The starting design was a 94-residue helical minibinder that lay against its target, an SRPBCC family protein from Actinomycetes, using its second and third helices. All the structures and binding effects described here were computed, not measured.

Target sequence: MNERWPTIDLDPVRRLHALAAGIRGAHVTEAHVDAPFERVWSLLGDLEGGFGQVVTDMERLRVVHRQGERVEALARSRYGMRARLRGVQRPGWCWLQSRFLLIGVAATPEGPGTRVAFTGGVRLPSRAALISLGVRREGVRSVENLTALL

Starting binder: NKKEEEKYVKKEVKKLEKKVKKMEKKLKKYKKYLKKKGNKELVEDVEELLDILEQLKELMAKGLTKIKDARVLKMFVGMAESLLDHIEKEIKNQ

Predicted starting complex, target first:
Amino acid sequence: MNERWPTIDLDPVRRLHALAAGIRGAHVTEAHVDAPFERVWSLLGDLEGGFGQVVTDMERLRVVHRQGERVEALARSRYGMRARLRGVQRPGWCWLQSRFLLIGVAATPEGPGTRVAFTGGVRLPSRAALISLGVRREGVRSVENLTALL
Amino acid sequence: NKKEEEKYVKKEVKKLEKKVKKMEKKLKKYKKYLKKKGNKELVEDVEELLDILEQLKELMAKGLTKIKDARVLKMFVGMAESLLDHIEKEIKNQ
């Protein structure tokens, strides 16, 4: 494997499922939304705006560093809990984590609409497991939040 | 009803505050120990959890009065307890 990504890639939603399958306790919530990809990603790709309105309990993110697809953001919940998240964001893909948190979002065109997927939760330091904290409920709520904004 | 809710929430927050203080005390001891051992990964885990606990103390200091808020706080403290258990397991297996 060289340092470049392979020339043939999974679509982002399939990639999210593949990554989550390697994490004990992870769950992927997937849905079709009746809006074109560009409209959906204008919300999900906006870390300082629409992203926080969709991802449950993540009231505000502030991007403090961006270099290409690499991002670093400070997240704040509505209760004032804070986390520093680092990862990758590009069209259709967002994978952010801290030592104890994971947030994964994917989207891909599906006919005239978009297929979206959410995963995440509290990580154990082993990096291969999440603590079950209602991850199914959080994913469903994110889909509901996204739909309401469209 | 409102006074009973506030009384219940105060009682729950006080219990959670005791748990947080106990965890903090343990983690400070673990930090010293792990630094002497040179276990950088576990020191980082301890430092991150201590930061989470400090944030929980800030939240508790806001004078929470709603059952909804107590429920959320209980969830965060439970998460912290799980992370502490994991750290203690790693220390034992060191």

On binder helix 2, Glu41, Glu44 and Asp45 formed salt bridges with target Arg99, while Glu48, Leu49 and Ile52 gathered around target Phe100 in the same loop. Further along that helix, Gln55, Leu56 and Glu58 met the target strand carrying Met81 and Arg82. Helix 3 added a mostly nonpolar face, setting Val72, Phe76, Met79 and Leu83 against target Tyr79, Met81, Val122 and Phe100, respectively. Binder His86 rested on target Leu124 and Pro125.

The first step changed binder glutamate 48 to valine, a variant predicted to lower affinity. The glutamate had lain against target Arg99 and Phe100, and a short, branched, uncharged residue may suit that spot less well. The variant could not be placed reliably on the target, so there were no new contacts to check this against. The starting design remained the baseline.

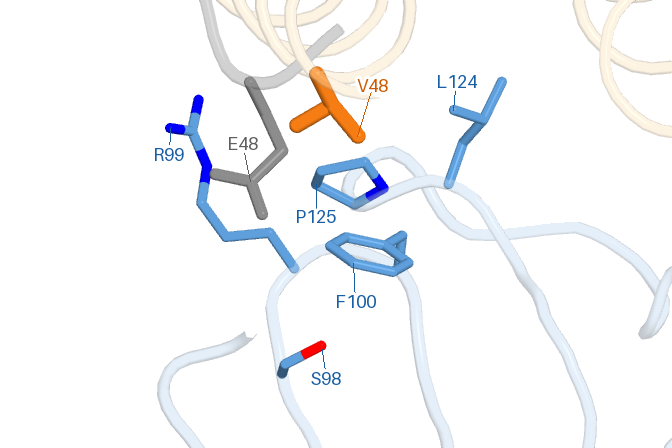
Glutamate 48 to valine near target Arg99 and Phe100, with the old side chain in gray, the new one in orange and target residues in blue. These views use one predicted model apiece and draw its polar contacts as dashes; some don't hold up in repeat predictions, and the text doesn't count them.

With binder glutamine 55 swapped to histidine, the design underperformed the baseline in the predictions. Gln55 had packed against target Met81 and Arg82 and hydrogen-bonded to the Arg82 backbone. The variant bound in a different orientation, with His55 against target Leu124 and Arg127. Possibly the ring could not reproduce a hydrogen bond that helped position the binder. The swap was dropped.

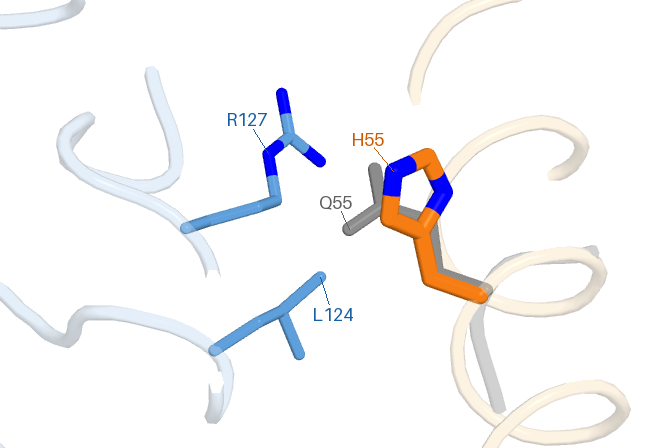
Glutamine 55 to histidine beside target Leu124 and Arg127, with the old binder laid onto the new pose.

Changing serine 82 to isoleucine, on binder helix 3, strengthened predicted binding. The serine had only grazed target Ile131, whereas isoleucine packed against it. A larger nonpolar side chain probably buried more of this greasy loop residue, and isoleucine generally suits a helix at least as well as serine. The Ile82 design became the baseline.

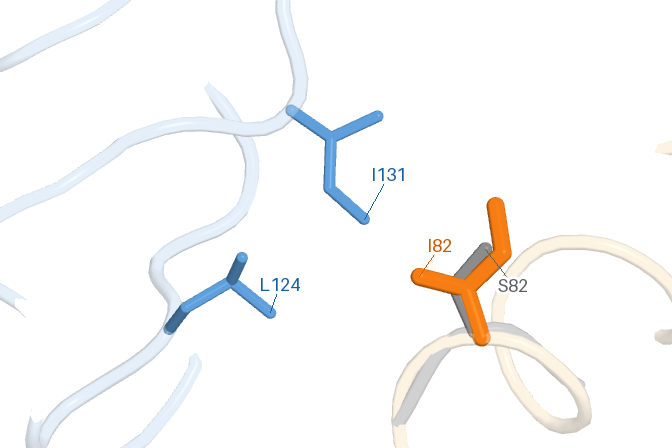
Serine 82 to isoleucine, with target Leu124 and Ile131.

The variant taking binder glutamate 41 to aspartate was predicted to preserve affinity. The shorter acid kept the salt bridge to target Arg99 and added a backbone hydrogen bond with it, while binder Asp45 stopped packing against that arginine. With the charge pairing intact, the rearrangement apparently mattered little. Glu41 stayed.

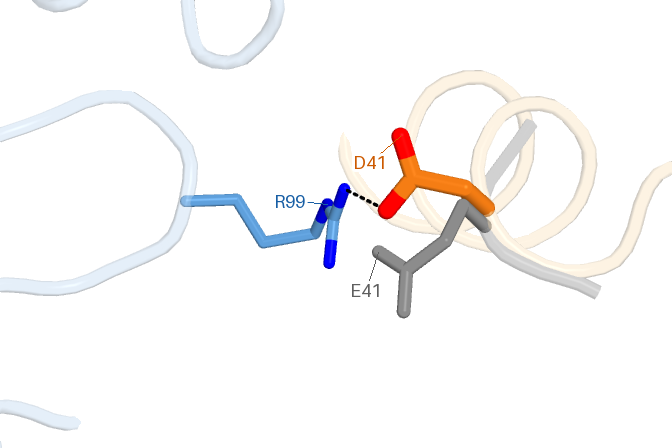
Glutamate 41 to aspartate next to target Arg99.

With leucine 83 changed to aspartate, the binder fell short of the baseline in modelled affinity. Leu83 had sat against target Phe100. Asp83 still touched that ring and also formed a salt bridge with target Arg99, but the binder shifted. Its Glu48 gained a salt bridge to Arg99, while Glu41 and Glu44 lost theirs. The new pairings probably did not repay those losses and the cost of putting a charge against an aromatic ring. Leucine was kept.

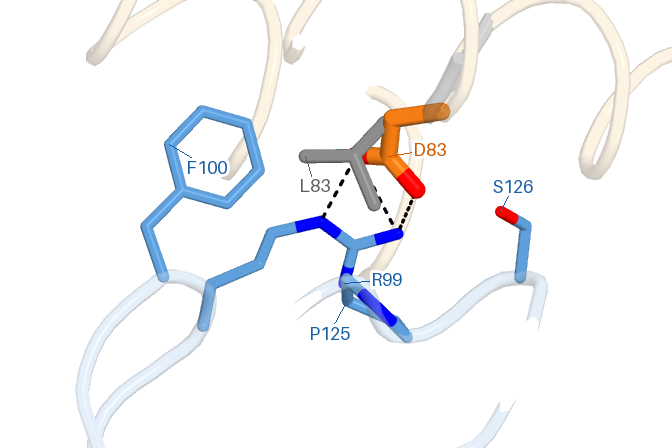
Leucine 83 to aspartate near target Arg99 and Phe100, with the old binder superimposed on the new pose.

Swapping binder leucine 49 to tyrosine greatly weakened predicted binding. In the baseline, Leu49 only brushed target Phe100, and the variant gave no trustworthy arrangement of the complex. A bulky ring might have crowded the interface or the binder's own helices, but the contacts could not settle that. The swap was discarded.

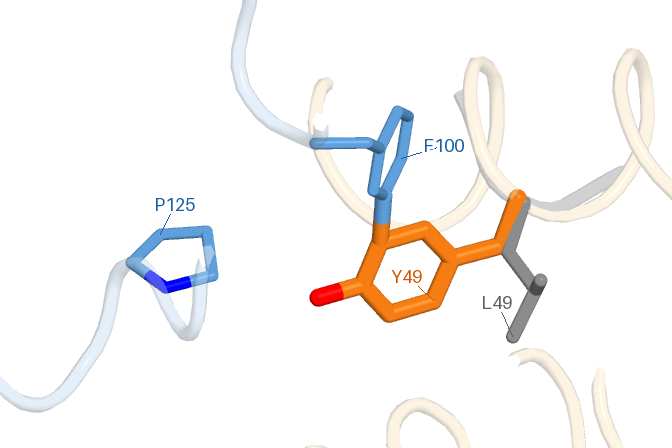
Leucine 49 to tyrosine, with target Phe100 and Pro125.

The next step, lysine 89 to aspartate on binder helix 3, came out as affinity-preserving in the calculations. Both side chains made only glancing contact with target Arg127. An acid near an arginine can be favorable, but this one formed no salt bridge, which may be why reversing the charge achieved so little. The baseline kept Lys89.

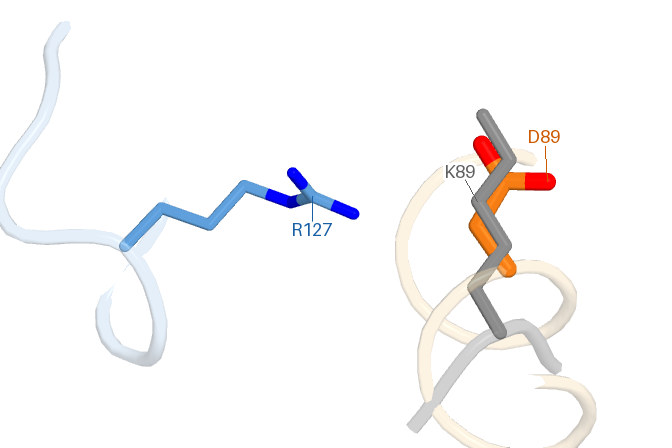
Lysine 89 to aspartate near target Arg127.

With glutamate 90 changed to glutamine, the binder was predicted to match the baseline. Glu90 had packed against target Ser126 and hydrogen-bonded to it, while Gln90 hardly reached it. That bond was apparently worth little, as is common where water can stand in for a polar partner. The swap was not carried forward.

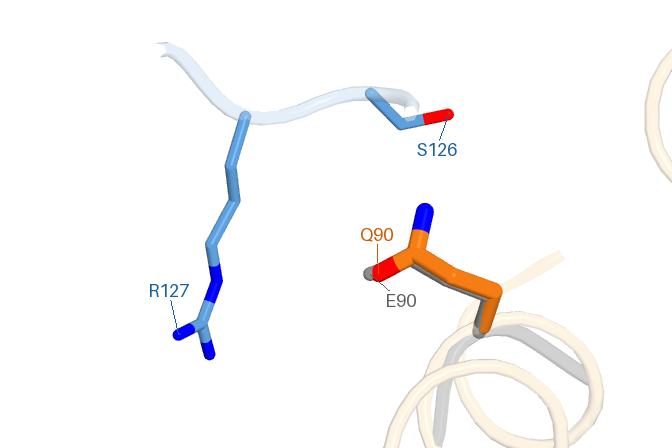
Glutamate 90 to glutamine beside target Ser126 and Arg127.

The computed consequence of changing binder glutamine 55 to glutamate was much weaker binding. No dependable pose emerged to compare with glutamine's hold on target Met81 and Arg82. Glutamate has almost the same shape, but it is charged and cannot donate a hydrogen bond. Together with the histidine result, this suggested that the site favored a neutral amide against the target backbone, even with an arginine close by. Gln55 stayed.

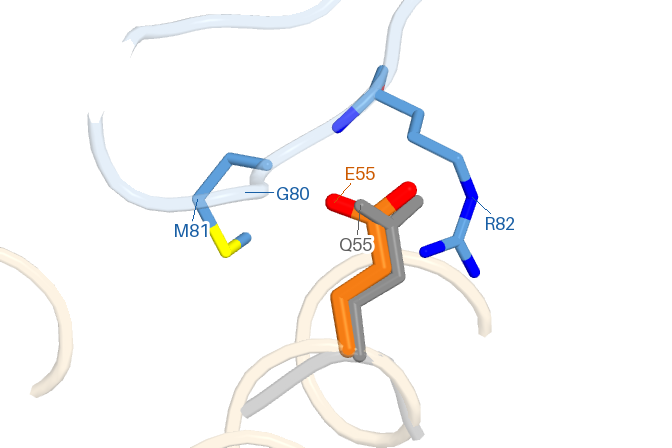
Glutamine 55 to glutamate by target Gly80, Met81 and Arg82, with the variant laid onto the earlier design's pose.

Binder glutamate 48 to valine came up again, now alongside Ile82, and was predicted to reduce affinity. This time there was a pose to inspect. Val48 still touched target Arg99 and Phe100, while binder Asp45 lost its packing on Arg99. The harmless Asp41 swap had lost that packing too, so a likelier cause was the missing negative charge near the arginine, or valine's poor fit in a helix. Glu48 was retained.

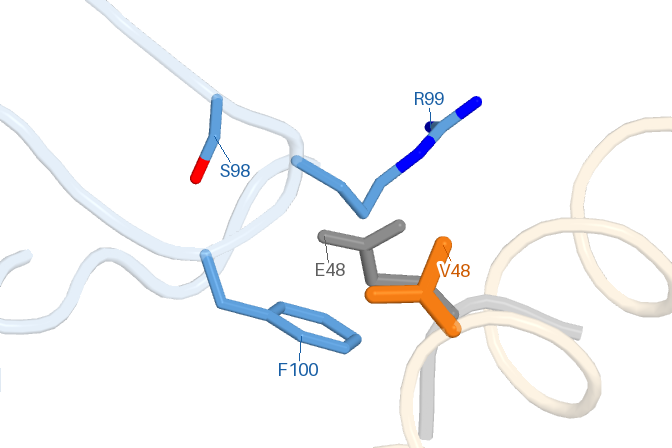
Glutamate 48 to valine, with target Ser98, Arg99 and Phe100.

With glutamate 44 swapped to glutamine, the binder ran level with the baseline in predicted affinity. Its salt bridge to target Arg99 became a hydrogen bond, and the packing remained. Binder Glu41 and Asp45 presumably supplied enough charge without it. The baseline did not change.

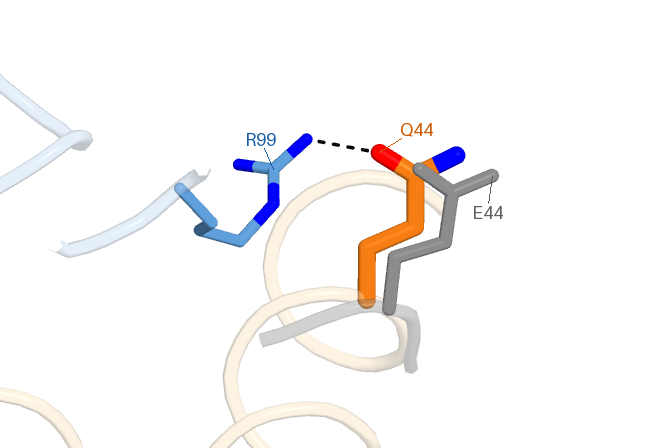
Glutamate 44 to glutamine next to target Arg99.

Changing that same glutamate 44 to tryptophan preserved modelled binding. Trp44 lay against target Arg99 with no salt bridge. Binder Glu41 gained a backbone hydrogen bond with the arginine, binder Asp45 lost its packing there, and binder Glu90 lost its hydrogen bond to target Ser126. Since both an amide and a large ring were tolerated, position 44 seemed not to need its charge. Neither improved on glutamate, which stayed.

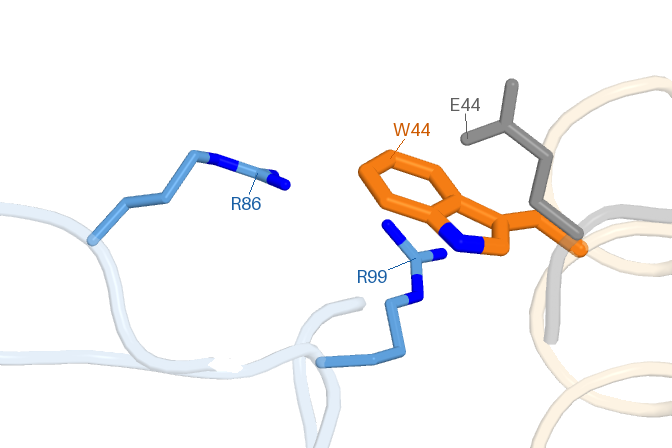
Glutamate 44 to tryptophan, with target Arg86 and Arg99.

The variant taking histidine 86 to tyrosine, on binder helix 3, was predicted to enhance affinity greatly. In the baseline, His86 had touched target Leu124 and Arg127 and hydrogen-bonded to Ser126. Tyr86 packed along target Leu124, Pro125, Ser126 and Arg127, and hydrogen-bonded to both the backbone and the side chain of Ser126.

The longer aromatic side chain probably covered this stretch more fully while offering a well-placed hydroxyl. That evidently outweighed the packing lost elsewhere, between binder Asp45, Ile52 and Phe76 and target Arg99, Phe100 and Tyr79, respectively. Tyr86 joined Ile82 in the baseline.

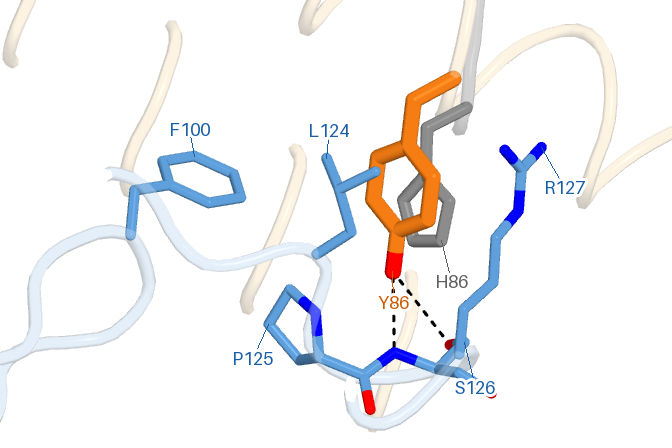
Histidine 86 to tyrosine among target Phe100, Leu124, Pro125, Ser126 and Arg127.

With leucine 49 trimmed to alanine, the binder was predicted to underperform the new baseline. Both residues only skimmed target Phe100, and binder Phe76 regained contact with target Tyr79, so the contacts did not explain the loss. Given that tyrosine had also fared poorly, leucine may have been the size needed to support the binder's own helix packing. It was kept.

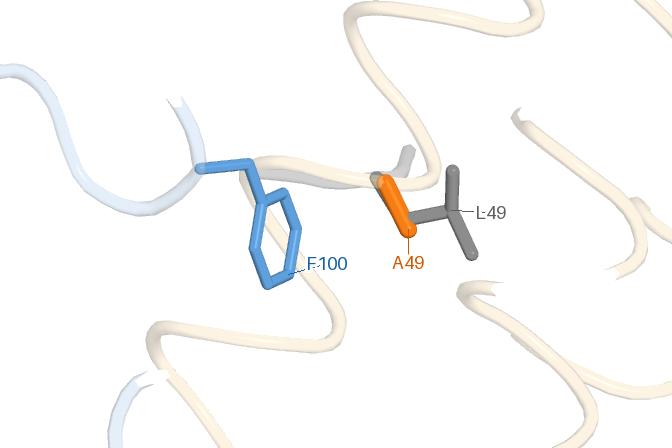
Leucine 49 to alanine near target Phe100.

Swapping aspartate 69 to methionine, on binder helix 3, left computed binding about the same. Asp69 had made no lasting contact with the target. Met69 reached target Tyr79, and binder Phe76 packed on that ring again as well. Extra coverage of this loop residue seemed to bring little, and the swap was not adopted.

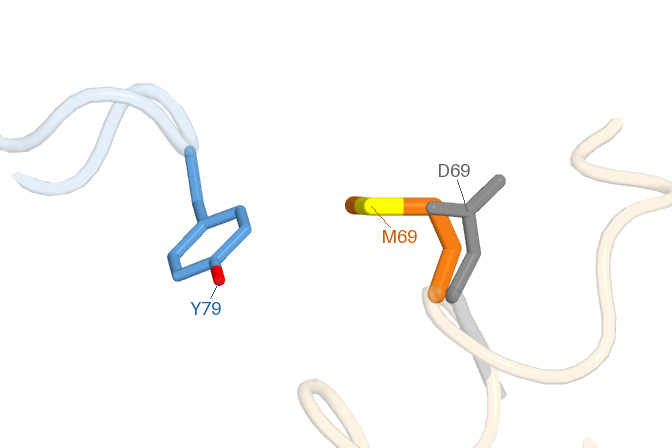
Aspartate 69 to methionine beside target Tyr79.

The best design overall carried two swaps, serine 82 to isoleucine and histidine 86 to tyrosine. It was predicted to bind far better than the start, and its interface was modelled with confidence.

Final binder: NKKEEEKYVKKEVKKLEKKVKKMEKKLKKYKKYLKKKGNKELVEDVEELLDILEQLKELMAKGLTKIKDARVLKMFVGMAEILLDYIEKEIKNQ

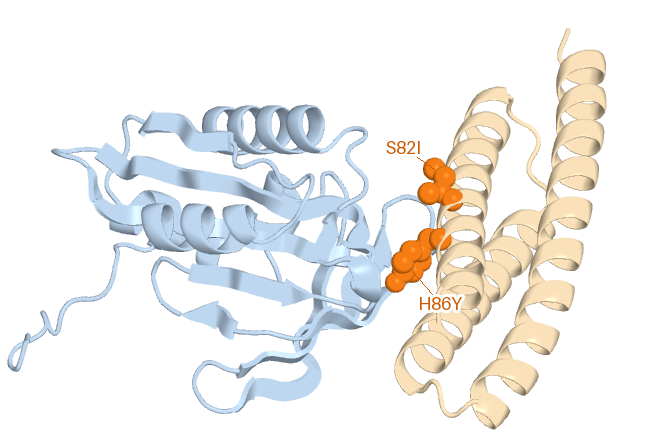
The whole final complex, with the target in pale blue, the binder in pale orange and the changed side chains, Ile82 and Tyr86, as orange spheres.

For this target, the predictions favored fuller packing from binder helix 3: a tyrosine at 86 to cover target Leu124 through Arg127 and hydrogen-bond to Ser126, a nonpolar side chain at 82 against target Ile131, and leucine at 83 against target Phe100. On helix 2, they favored glutamine at 55 for the backbone of target Arg82, leucine at 49, and acidic residues around target Arg99, including glutamate at 48.

Binder positions 41, 44, 69, 89 and 90 tolerated the swaps tried without a predicted gain. The changes to avoid, on these calculations, were an acid at 83, valine at 48, histidine or glutamate at 55, and a much larger or smaller residue at 49, however little that leucine appeared to touch the target.